Engineer: The target is a putative acetyltransferase from Corallococcus, possibly just one domain of it. Its sequence is: MADRGQDGGGLVGYCCYGPTPMTEHAFDLYWIASAPEVRGQGIGAQLISSMEGDLRRRRARLIRVETSATEAYGPTRGFYASMKYGEEARIRDFYKQGDDLIILTKRL

The starting binder is a nanobody, numbered sequentially rather than by an antibody scheme: QVQLVESGGGLVQPGRSLRLSCAASGYTISYFGSAWYRQAPGKQRELVASIFRGDITFYADSVKGRFTISRDNGKNTVYLQMNSLKPEDTAVYYCNVGNGAYWGQGTQVTVSS

Predicted structure:
Amino acid sequence: MADRGQDGGGLVGYCCYGPTPMTEHAFDLYWIASAPEVRGQGIGAQLISSMEGDLRRRRARLIRVETSATEAYGPTRGFYASMKYGEEARIRDFYKQGDDLIILTKRL
Amino acid sequence: QVQLVESGGGLVQPGRSLRLSCAASGYTISYFGSAWYRQAPGKQRELVASIFRGDITFYADSVKGRFTISRDNGKNTVYLQMNSLKPEDTAVYYCNVGNGAYWGQGTQVTVSS
């Protein structure tokens, strides 16, 4: 399942999330993005807060995010940290040498 | 260095089809999500379609049923098949990969009589 967070002004930003397979209360956040023209306007935080509100209503307990340890994803990791997501696990060289998988979580 | 090359845009008549391609180098698209956005003159860039791990897809309501996002992981390329094109689909189309981190420079699609 994929839901989007948006205002009636169109799809300037969205996030996509759904149930984690084989779990009772976990959800994956697959994607969060906003158009470059609206970056820095808090759209990402609004989308995350909207998703978390929906997931609390659906009785979720755990949100899971997969990301990369490389420098290209540093700002993304910083954003999630500011939203109180923390590193749960890391697999070294998962994608390729020098490119670790990082699993971030937030408990609701 | 990550590079994205969009192609497949052009001028077409209403009702016709185009297929956009976004070939990535320096990055493996199969690990994360990919998306197509578009920007019409004087408007903000808007999401058109996205594809995520497990080939989970999402479409804007205005294109659902007409557009299909797909990818070929062997070619490291994401596609947008655009059928039944309308004048309101006229825009610059942008590829967005790397879970939102990388943007292409765009390809123009013009639907006009």

Where does it sit?

Analyst: Across the target's strands bearing Tyr14, Tyr30, Trp31 and Glu66, reaching helical Tyr73 and loop residue Tyr95. Every structure and binding outcome here is computed, not measured.

Engineer: Take Y31G, F52Y and G54V. In CDR1, Tyr31 rests on target Tyr95 and hydrogen-bonds to its backbone. In CDR2, Phe52 lies against target Cys16, Tyr30 and Trp31, while Gly54 is free. Would predicted binding be worse or better?

Analyst: About the same, so the start remains the running best. Gly31 only grazes the target, Tyr52 keeps just target Tyr30, and Val54 finds no partner. New hydrogen bonds from binder Tyr102 and Trp103 may compensate.

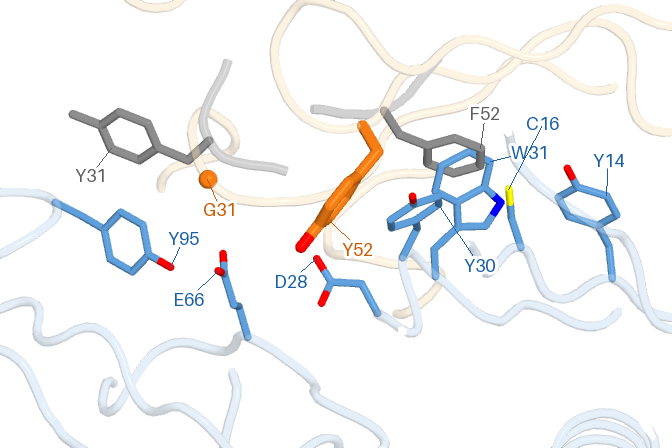
F52Y and Y31G near target Tyr30, Trp31 and Tyr95, with old side chains gray, new ones orange and target residues blue. Only one of the repeated predictions is pictured each time, with dashes for its possible hydrogen bonds; a bond that most other predictions lack is treated as absent in the text.

Engineer: Do Y31D, F52Q, I56T and F58L reduce predicted affinity? Besides positions 31 and 52, they alter CDR2's Ile56, on target Tyr30, and Phe58, which grazes target Arg4.

Analyst: Yes, they reduce it. No reliable pose emerges; polar replacements may cover the target's aromatic rings poorly.

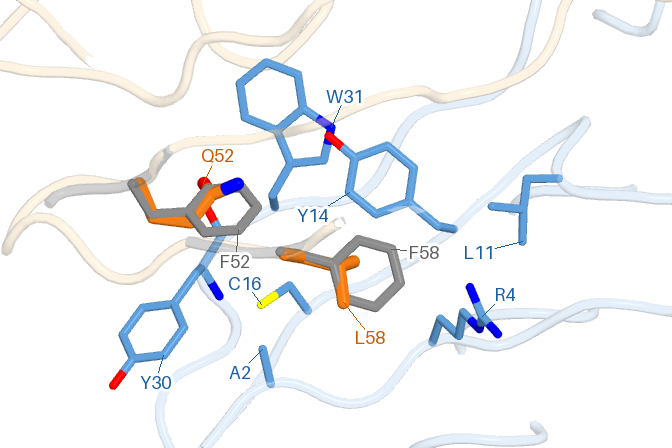
F52Q and F58L overlaid on the earlier pose, near target Cys16, Tyr30 and Trp31.

Engineer: How do Y27P, F52P, F58N and N99S affect the computed favourability of binding? CDR1's Tyr27 packs and hydrogen-bonds with target Tyr73, and CDR3's Asn99 touches target Trp31.

Analyst: It goes down, and the placement is uncertain. Prolines remove contacting rings and may distort the loops.

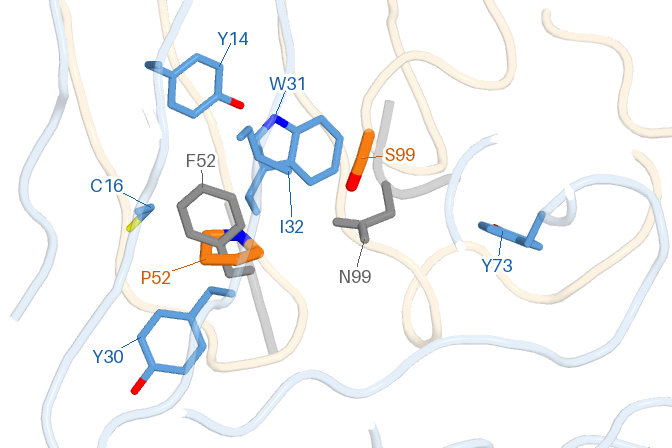
N99S and F52P overlaid on the earlier pose, near target Tyr30 and Trp31.

Engineer: Identify the predicted impact of F32R, G54Y, N96D and A101I. CDR1's Phe32 touches target Thr67, Ser68, Tyr73 and Tyr95. CDR3's Asn96 grazes target Trp31 and Ala33; Gly54 and Ala101 have no steady partner.

Analyst: Predicted binding strength increases greatly, making this the running best. Arg32 stays on target Tyr95 and forms a salt bridge with Asp99. Tyr54 lies against target Pro21, Asp28 and Tyr30, hydrogen-bonding to Asp28 and Arg64. Asp96 meets target Trp31, and Ile101 covers target Ala72 and Tyr73. Filling unused space and pairing charges probably help, though no substitution earns the credit alone.

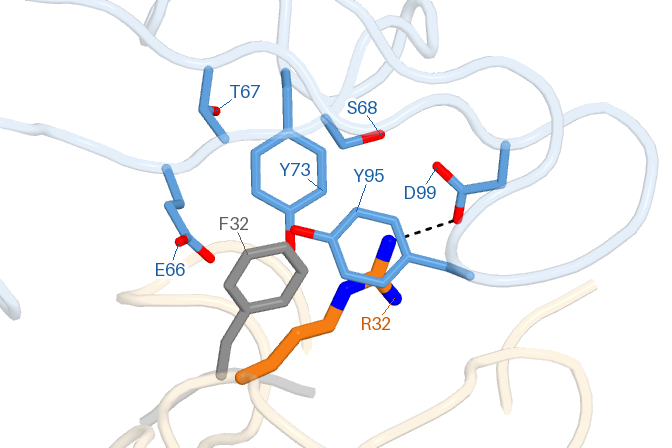
F32R near target Tyr73, Tyr95 and Asp99.

Engineer: Would Y31R alone make predicted binding worse or better? Tyr31 now only brushes target Glu66.

Analyst: Better, and it joins the running best. Arg31 forms a salt bridge with target Glu66 and lies against Phe94. That apparently outweighs the like charge of nearby target Arg64.

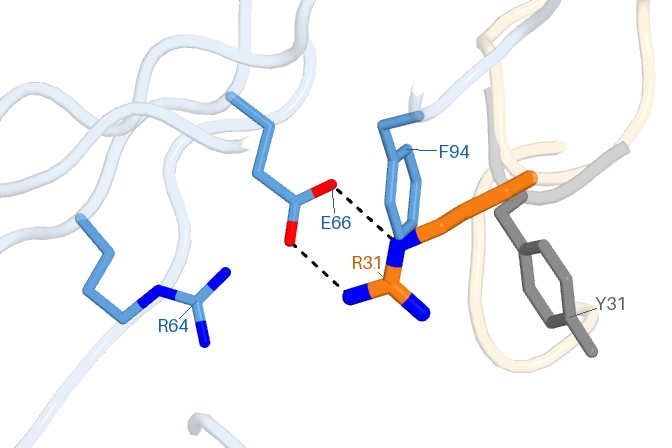
Y31R near target Arg64, Glu66 and Phe94.

Engineer: Do F58K, G98A and N99Q reduce predicted affinity? Phe58 now touches target Ala2, Cys16 and Tyr30. CDR3's Gly98 grazes target Tyr73, while Asn99 rests on target Trp31 and hydrogen-bonds to the Ile32 backbone.

Analyst: No, they raise it, and all carry into the running best. Lys58 keeps only target Cys16, Ala98 makes glancing contact, and Gln99 preserves the asparagine's interactions. Binder Ser30 gains target Tyr95, and framework Tyr37 hydrogen-bonds to target Trp31, but the contacts don't clearly explain the gain.

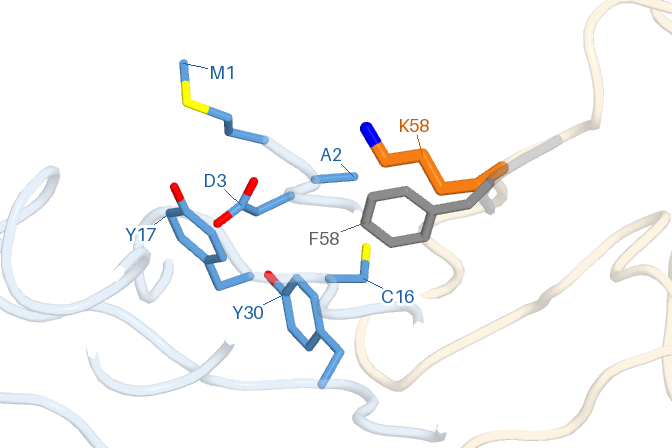
F58K near target Ala2, Cys16 and Tyr30.

Engineer: How does R31I affect computed favourability? It replaces the arginine engaging target Glu66 and Phe94.

Analyst: It falls sharply. Ile31 holds no steady contact, and binder Thr28 and Ser30 leave target Tyr95. Since arginine also outperforms tyrosine here, its reach and positive charge probably help secure CDR1.

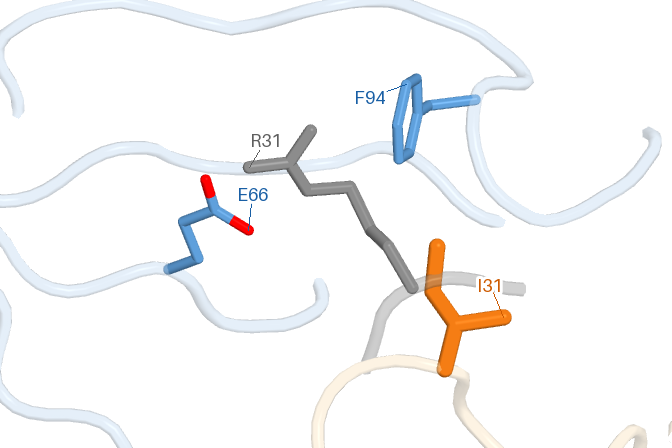
R31I near target Glu66 and Phe94.

Engineer: Identify the predicted impact of G26S, G33Y, S34T and Y54I. In CDR1, Gly26's backbone hydrogen-bonds to target Lys96, and Gly33 and Ser34 skim target Trp31. Tyr54 bonds to target Asp28 and Arg64.

Analyst: Predicted binding strength decreases greatly, and the binder shifts. Ser26 keeps the backbone bond and Tyr33 meets target Trp31, but Thr34 and Ile54 lack partners. Isoleucine's side chain cannot reproduce tyrosine's hydrogen bonds, which may contribute.

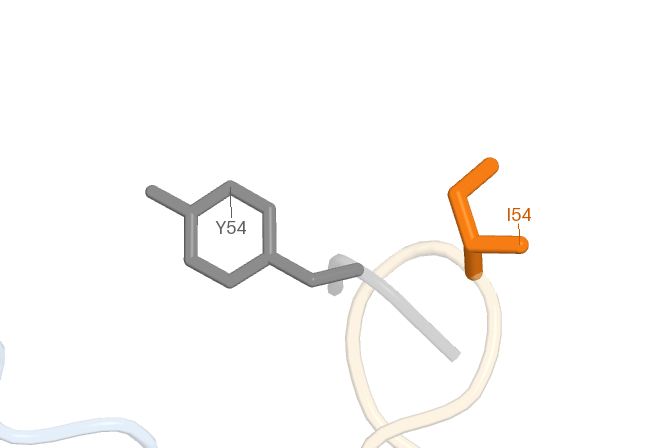
Y54I with the old binder overlaid on the new pose, and no target residue close enough to draw.

Engineer: Would R32V, G33Y, S34F and Y54E make predicted binding worse or better? They replace Arg32, paired with target Asp99, the small residues beside target Trp31, and Tyr54 by target Asp28.

Analyst: Much worse, with no dependable pose. Valine cannot form the salt bridge, the added rings may crowd CDR1, and glutamate could repel target Asp28.

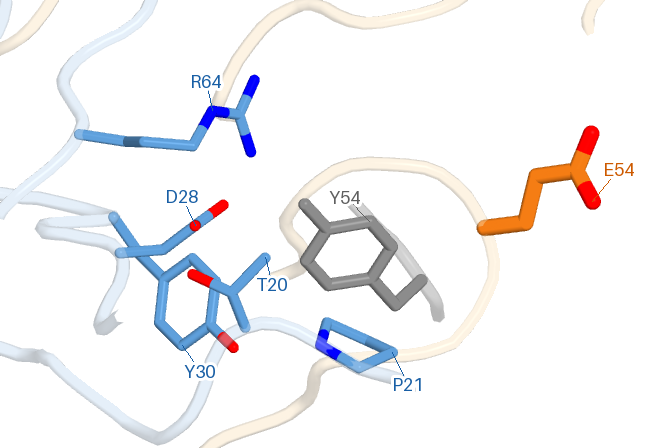
Y54E overlaid on the earlier pose, near target Pro21, Asp28 and Arg64.

Engineer: Do R31Y, R53G, Y54D and A98G reduce predicted affinity? CDR2's Arg53 forms salt bridges with target Asp28 and Glu66, lies on Tyr30 and hydrogen-bonds to the Leu29 backbone. Arg31 and Tyr54 share those acids; Ala98 grazes target Trp31 and Tyr73.

Analyst: Yes, severely, leaving the pose unresolved. Removing arginines and adding aspartate probably spoils the charge match with this acidic patch.

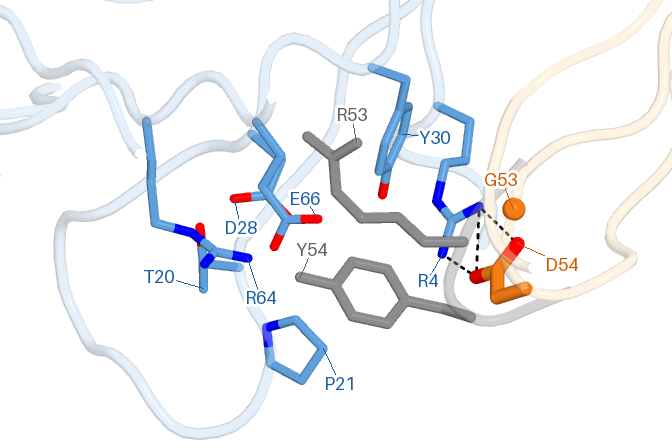
R53G and Y54D near target Asp28, Tyr30 and Glu66.

Engineer: How do R31Y, K58F, Q99N and I101A affect computed favourability? They restore starting residues where the binder touches target Glu66, Cys16, Trp31 and Tyr73, respectively.

Analyst: It drops steeply, and the pose moves. Tyr31 has no partner, and Ala101 merely brushes target Ala72. Phe58 touches target Ala2 and Cys16, while Asn99 stays on target Trp31 but bonds to Thr76 instead of Ile32. Losing the arginine and the isoleucine's bulk plausibly contributes.

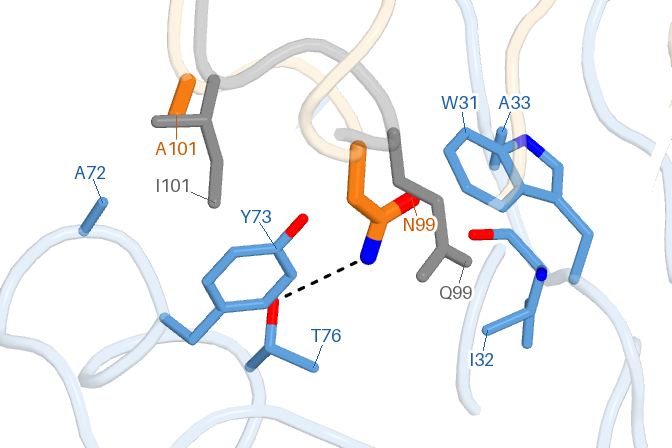
Q99N and I101A near target Trp31, Ala72, Tyr73 and Thr76.

Engineer: Identify the predicted impact of R32L, G33D, R53G and Y102A. Both arginines pair with target acids; Gly33 skims target Trp31, and CDR3's Tyr102 skims target Ala72.

Analyst: Predicted binding strength decreases greatly, and no convincing arrangement appears. The likely cost is losing salt bridges while adding negative charge.

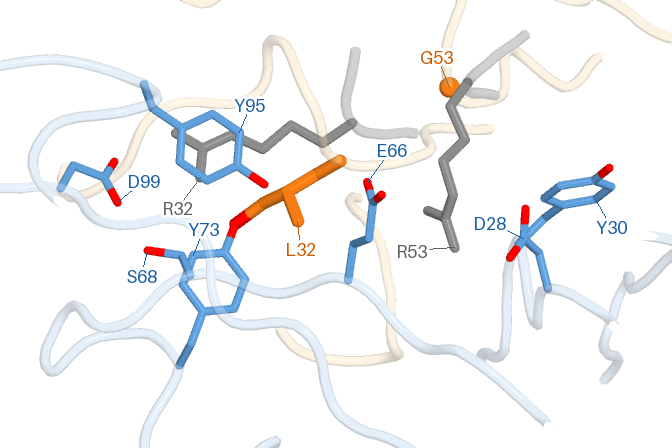
R53G and R32L near target Asp28, Glu66 and Asp99.

Engineer: Would S30G, Y54D and K58P make predicted binding worse or better? These residues touch target Tyr95, Asp28 and Cys16, respectively.

Analyst: Far worse. None of the replacements holds a contact, and binder Arg53 loses its packing against target Asp28. Aspartate lacks the tyrosine's ring and may be repelled there, though proline could also disturb CDR2.

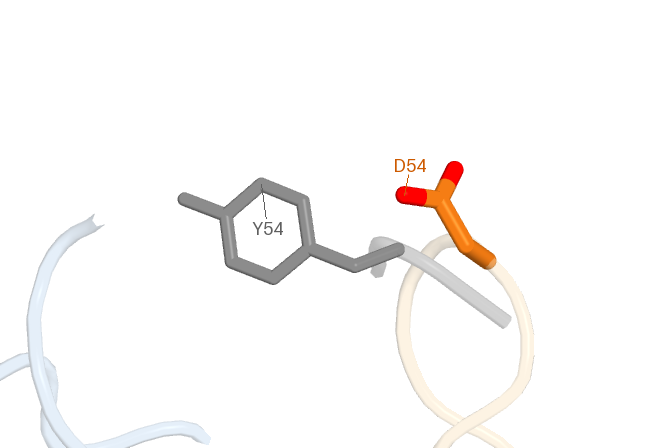
Y54D with the old binder overlaid on the new pose, and no target residue within drawing range.

Engineer: Do Y27A, G33S, R53Q and I101T reduce predicted affinity? Tyr27 and Ile101 contact target Tyr73, Gly33 skims target Trp31, and Arg53 bridges target Asp28 and Glu66.

Analyst: Yes, by a lot. Ala27 touches target Tyr73 without the hydrogen bond, and Thr101 meets target Pro75 instead. Ser33 gains target Trp31 and a bond to the Tyr30 backbone. Gln53 still hydrogen-bonds to target Asp28, but a neutral amide is probably a poor substitute for salt bridges.

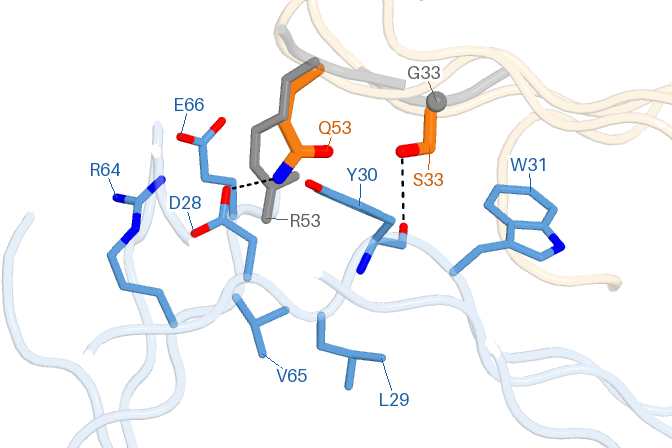
R53Q and G33S near target Asp28, Tyr30, Trp31 and Glu66.

Engineer: How do S30F, F52I, R53Y and I101V affect computed favourability? Ser30 touches target Tyr95, Phe52 target Cys16, Tyr30 and Trp31, Arg53 the acids, and Ile101 target Ala72 and Tyr73.

Analyst: It goes far down. Phe30 meets target Glu66 and Thr67 instead, Ile52 loses target Trp31, and Val101 makes only slight contact. Tyr53 hydrogen-bonds to target Asp28, while Tyr54 stops doing so. Lost charge pairing and thinner packing may both matter.

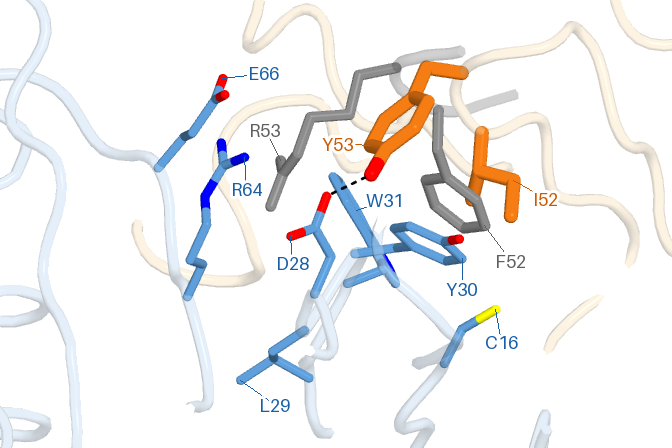
R53Y and F52I near target Asp28, Tyr30, Trp31 and Glu66.

Engineer: Identify the predicted impact of Y54G, D96S, Q99Y and Y102T. Tyr54 covers target Pro21, Asp28 and Tyr30, Asp96 and Gln99 touch target Trp31, and Tyr102 grazes target Ala72.

Analyst: Predicted binding strength decreases greatly, without a trustworthy pose. Glycine gives up the ring at 54, and tyrosine may fit poorly where glutamine reaches the target's backbone.

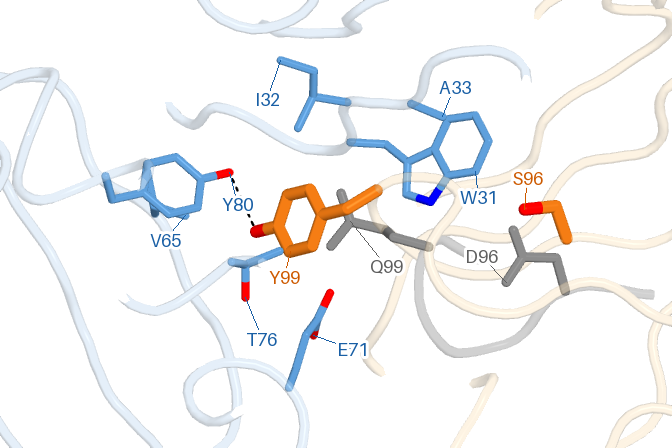
Q99Y and D96S near target Trp31, Ile32 and Thr76.

Engineer: Would G26L, A35S, F52Y and Q99E make predicted binding worse or better? Gly26 bonds to target Lys96. CDR1's Ala35, Phe52 and Gln99 all touch target Trp31, with Gln99 also bonding to the Ile32 backbone.

Analyst: Much worse, with a displaced pose. Leu26 only brushes target Ala72, Ser35 hydrogen-bonds to target Tyr14, and Tyr52 keeps the phenylalanine's partners. Glu99 moves to target Thr76, perhaps because its carboxylate cannot donate a hydrogen bond as the amide can.

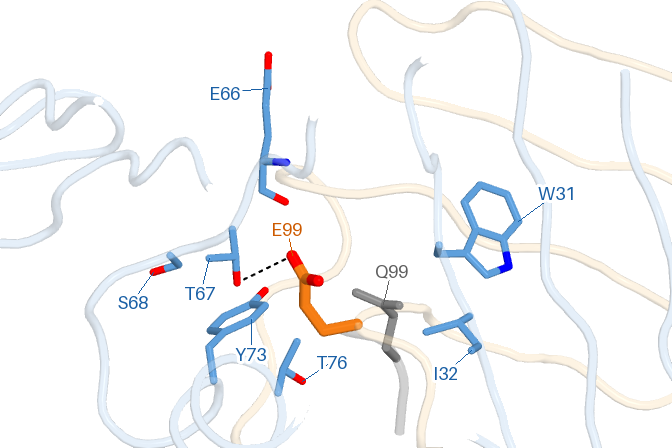
Q99E near target Trp31, Ile32 and Thr76.

Engineer: Do T28V, S34N, F52Y and R53K reduce predicted affinity? CDR1's Thr28 touches target Tyr95, Ser34 skims target Trp31, Phe52 lies against it, and Arg53 bonds to the acids and the target's Leu29 backbone.

Analyst: Yes, they reduce it. Val28 adds target Lys96, Asn34 and Tyr52 change little, and Lys53 keeps the salt bridges but loses the backbone bond. Arginine may therefore offer more than charge, though binder Ser30 and Tyr37 also lose contacts.

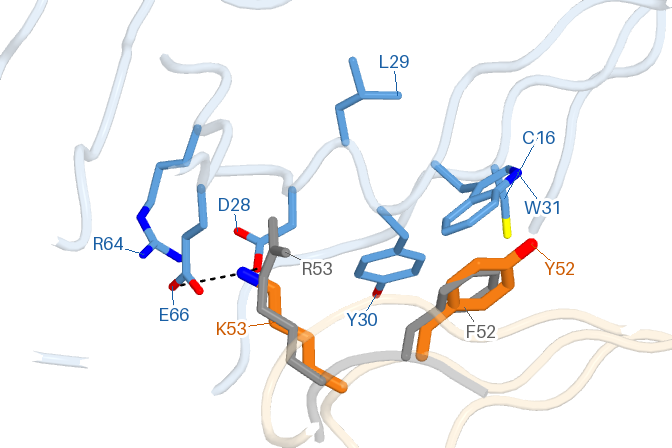
R53K and F52Y near target Asp28, Leu29, Tyr30 and Glu66.

Engineer: Which design is best overall?

Analyst: The one carrying Y31R, F32R, G54Y, F58K, N96D, G98A, N99Q and A101I. It has a confidently modelled interface and is predicted to bind far better than the start: QVQLVESGGGLVQPGRSLRLSCAASGYTISRRGSAWYRQAPGKQRELVASIFRYDITKYADSVKGRFTISRDNGKNTVYLQMNSLKPEDTAVYYCDVAQGIYWGQGTQVTVSS

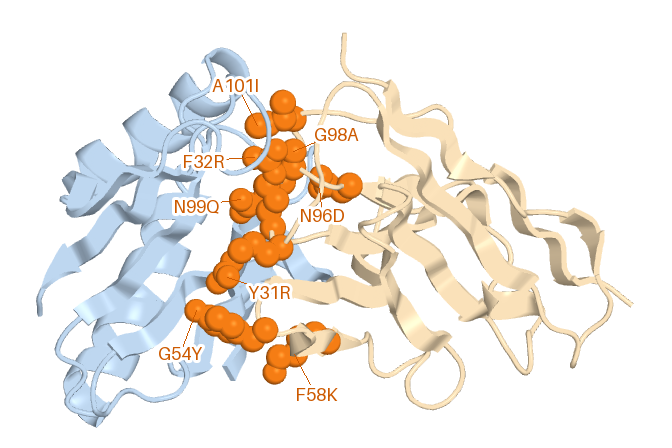
The whole final complex, with the target pale blue, the binder pale orange and side chains that differ from the start as orange spheres.

Engineer: What does this target want from a binder?

Analyst: The predictions favor arginines facing its acids: binder position 31 at Glu66, 32 at Asp99, and 53 between Asp28 and Glu66. They also favor tyrosine at 54, combining ring packing with hydrogen bonds, and an aromatic at 52 against target Tyr30 and Trp31. Around target Tyr73, they favor Tyr27 and a bulky hydrophobe like Ile101, with an amide at 99 to reach the target's Ile32 backbone.

They disfavor removing those arginines, placing acids at 54, and introducing prolines or large residues at 33 and 34. Only position 31 is varied alone, so the other preferences are inferences from combined substitutions.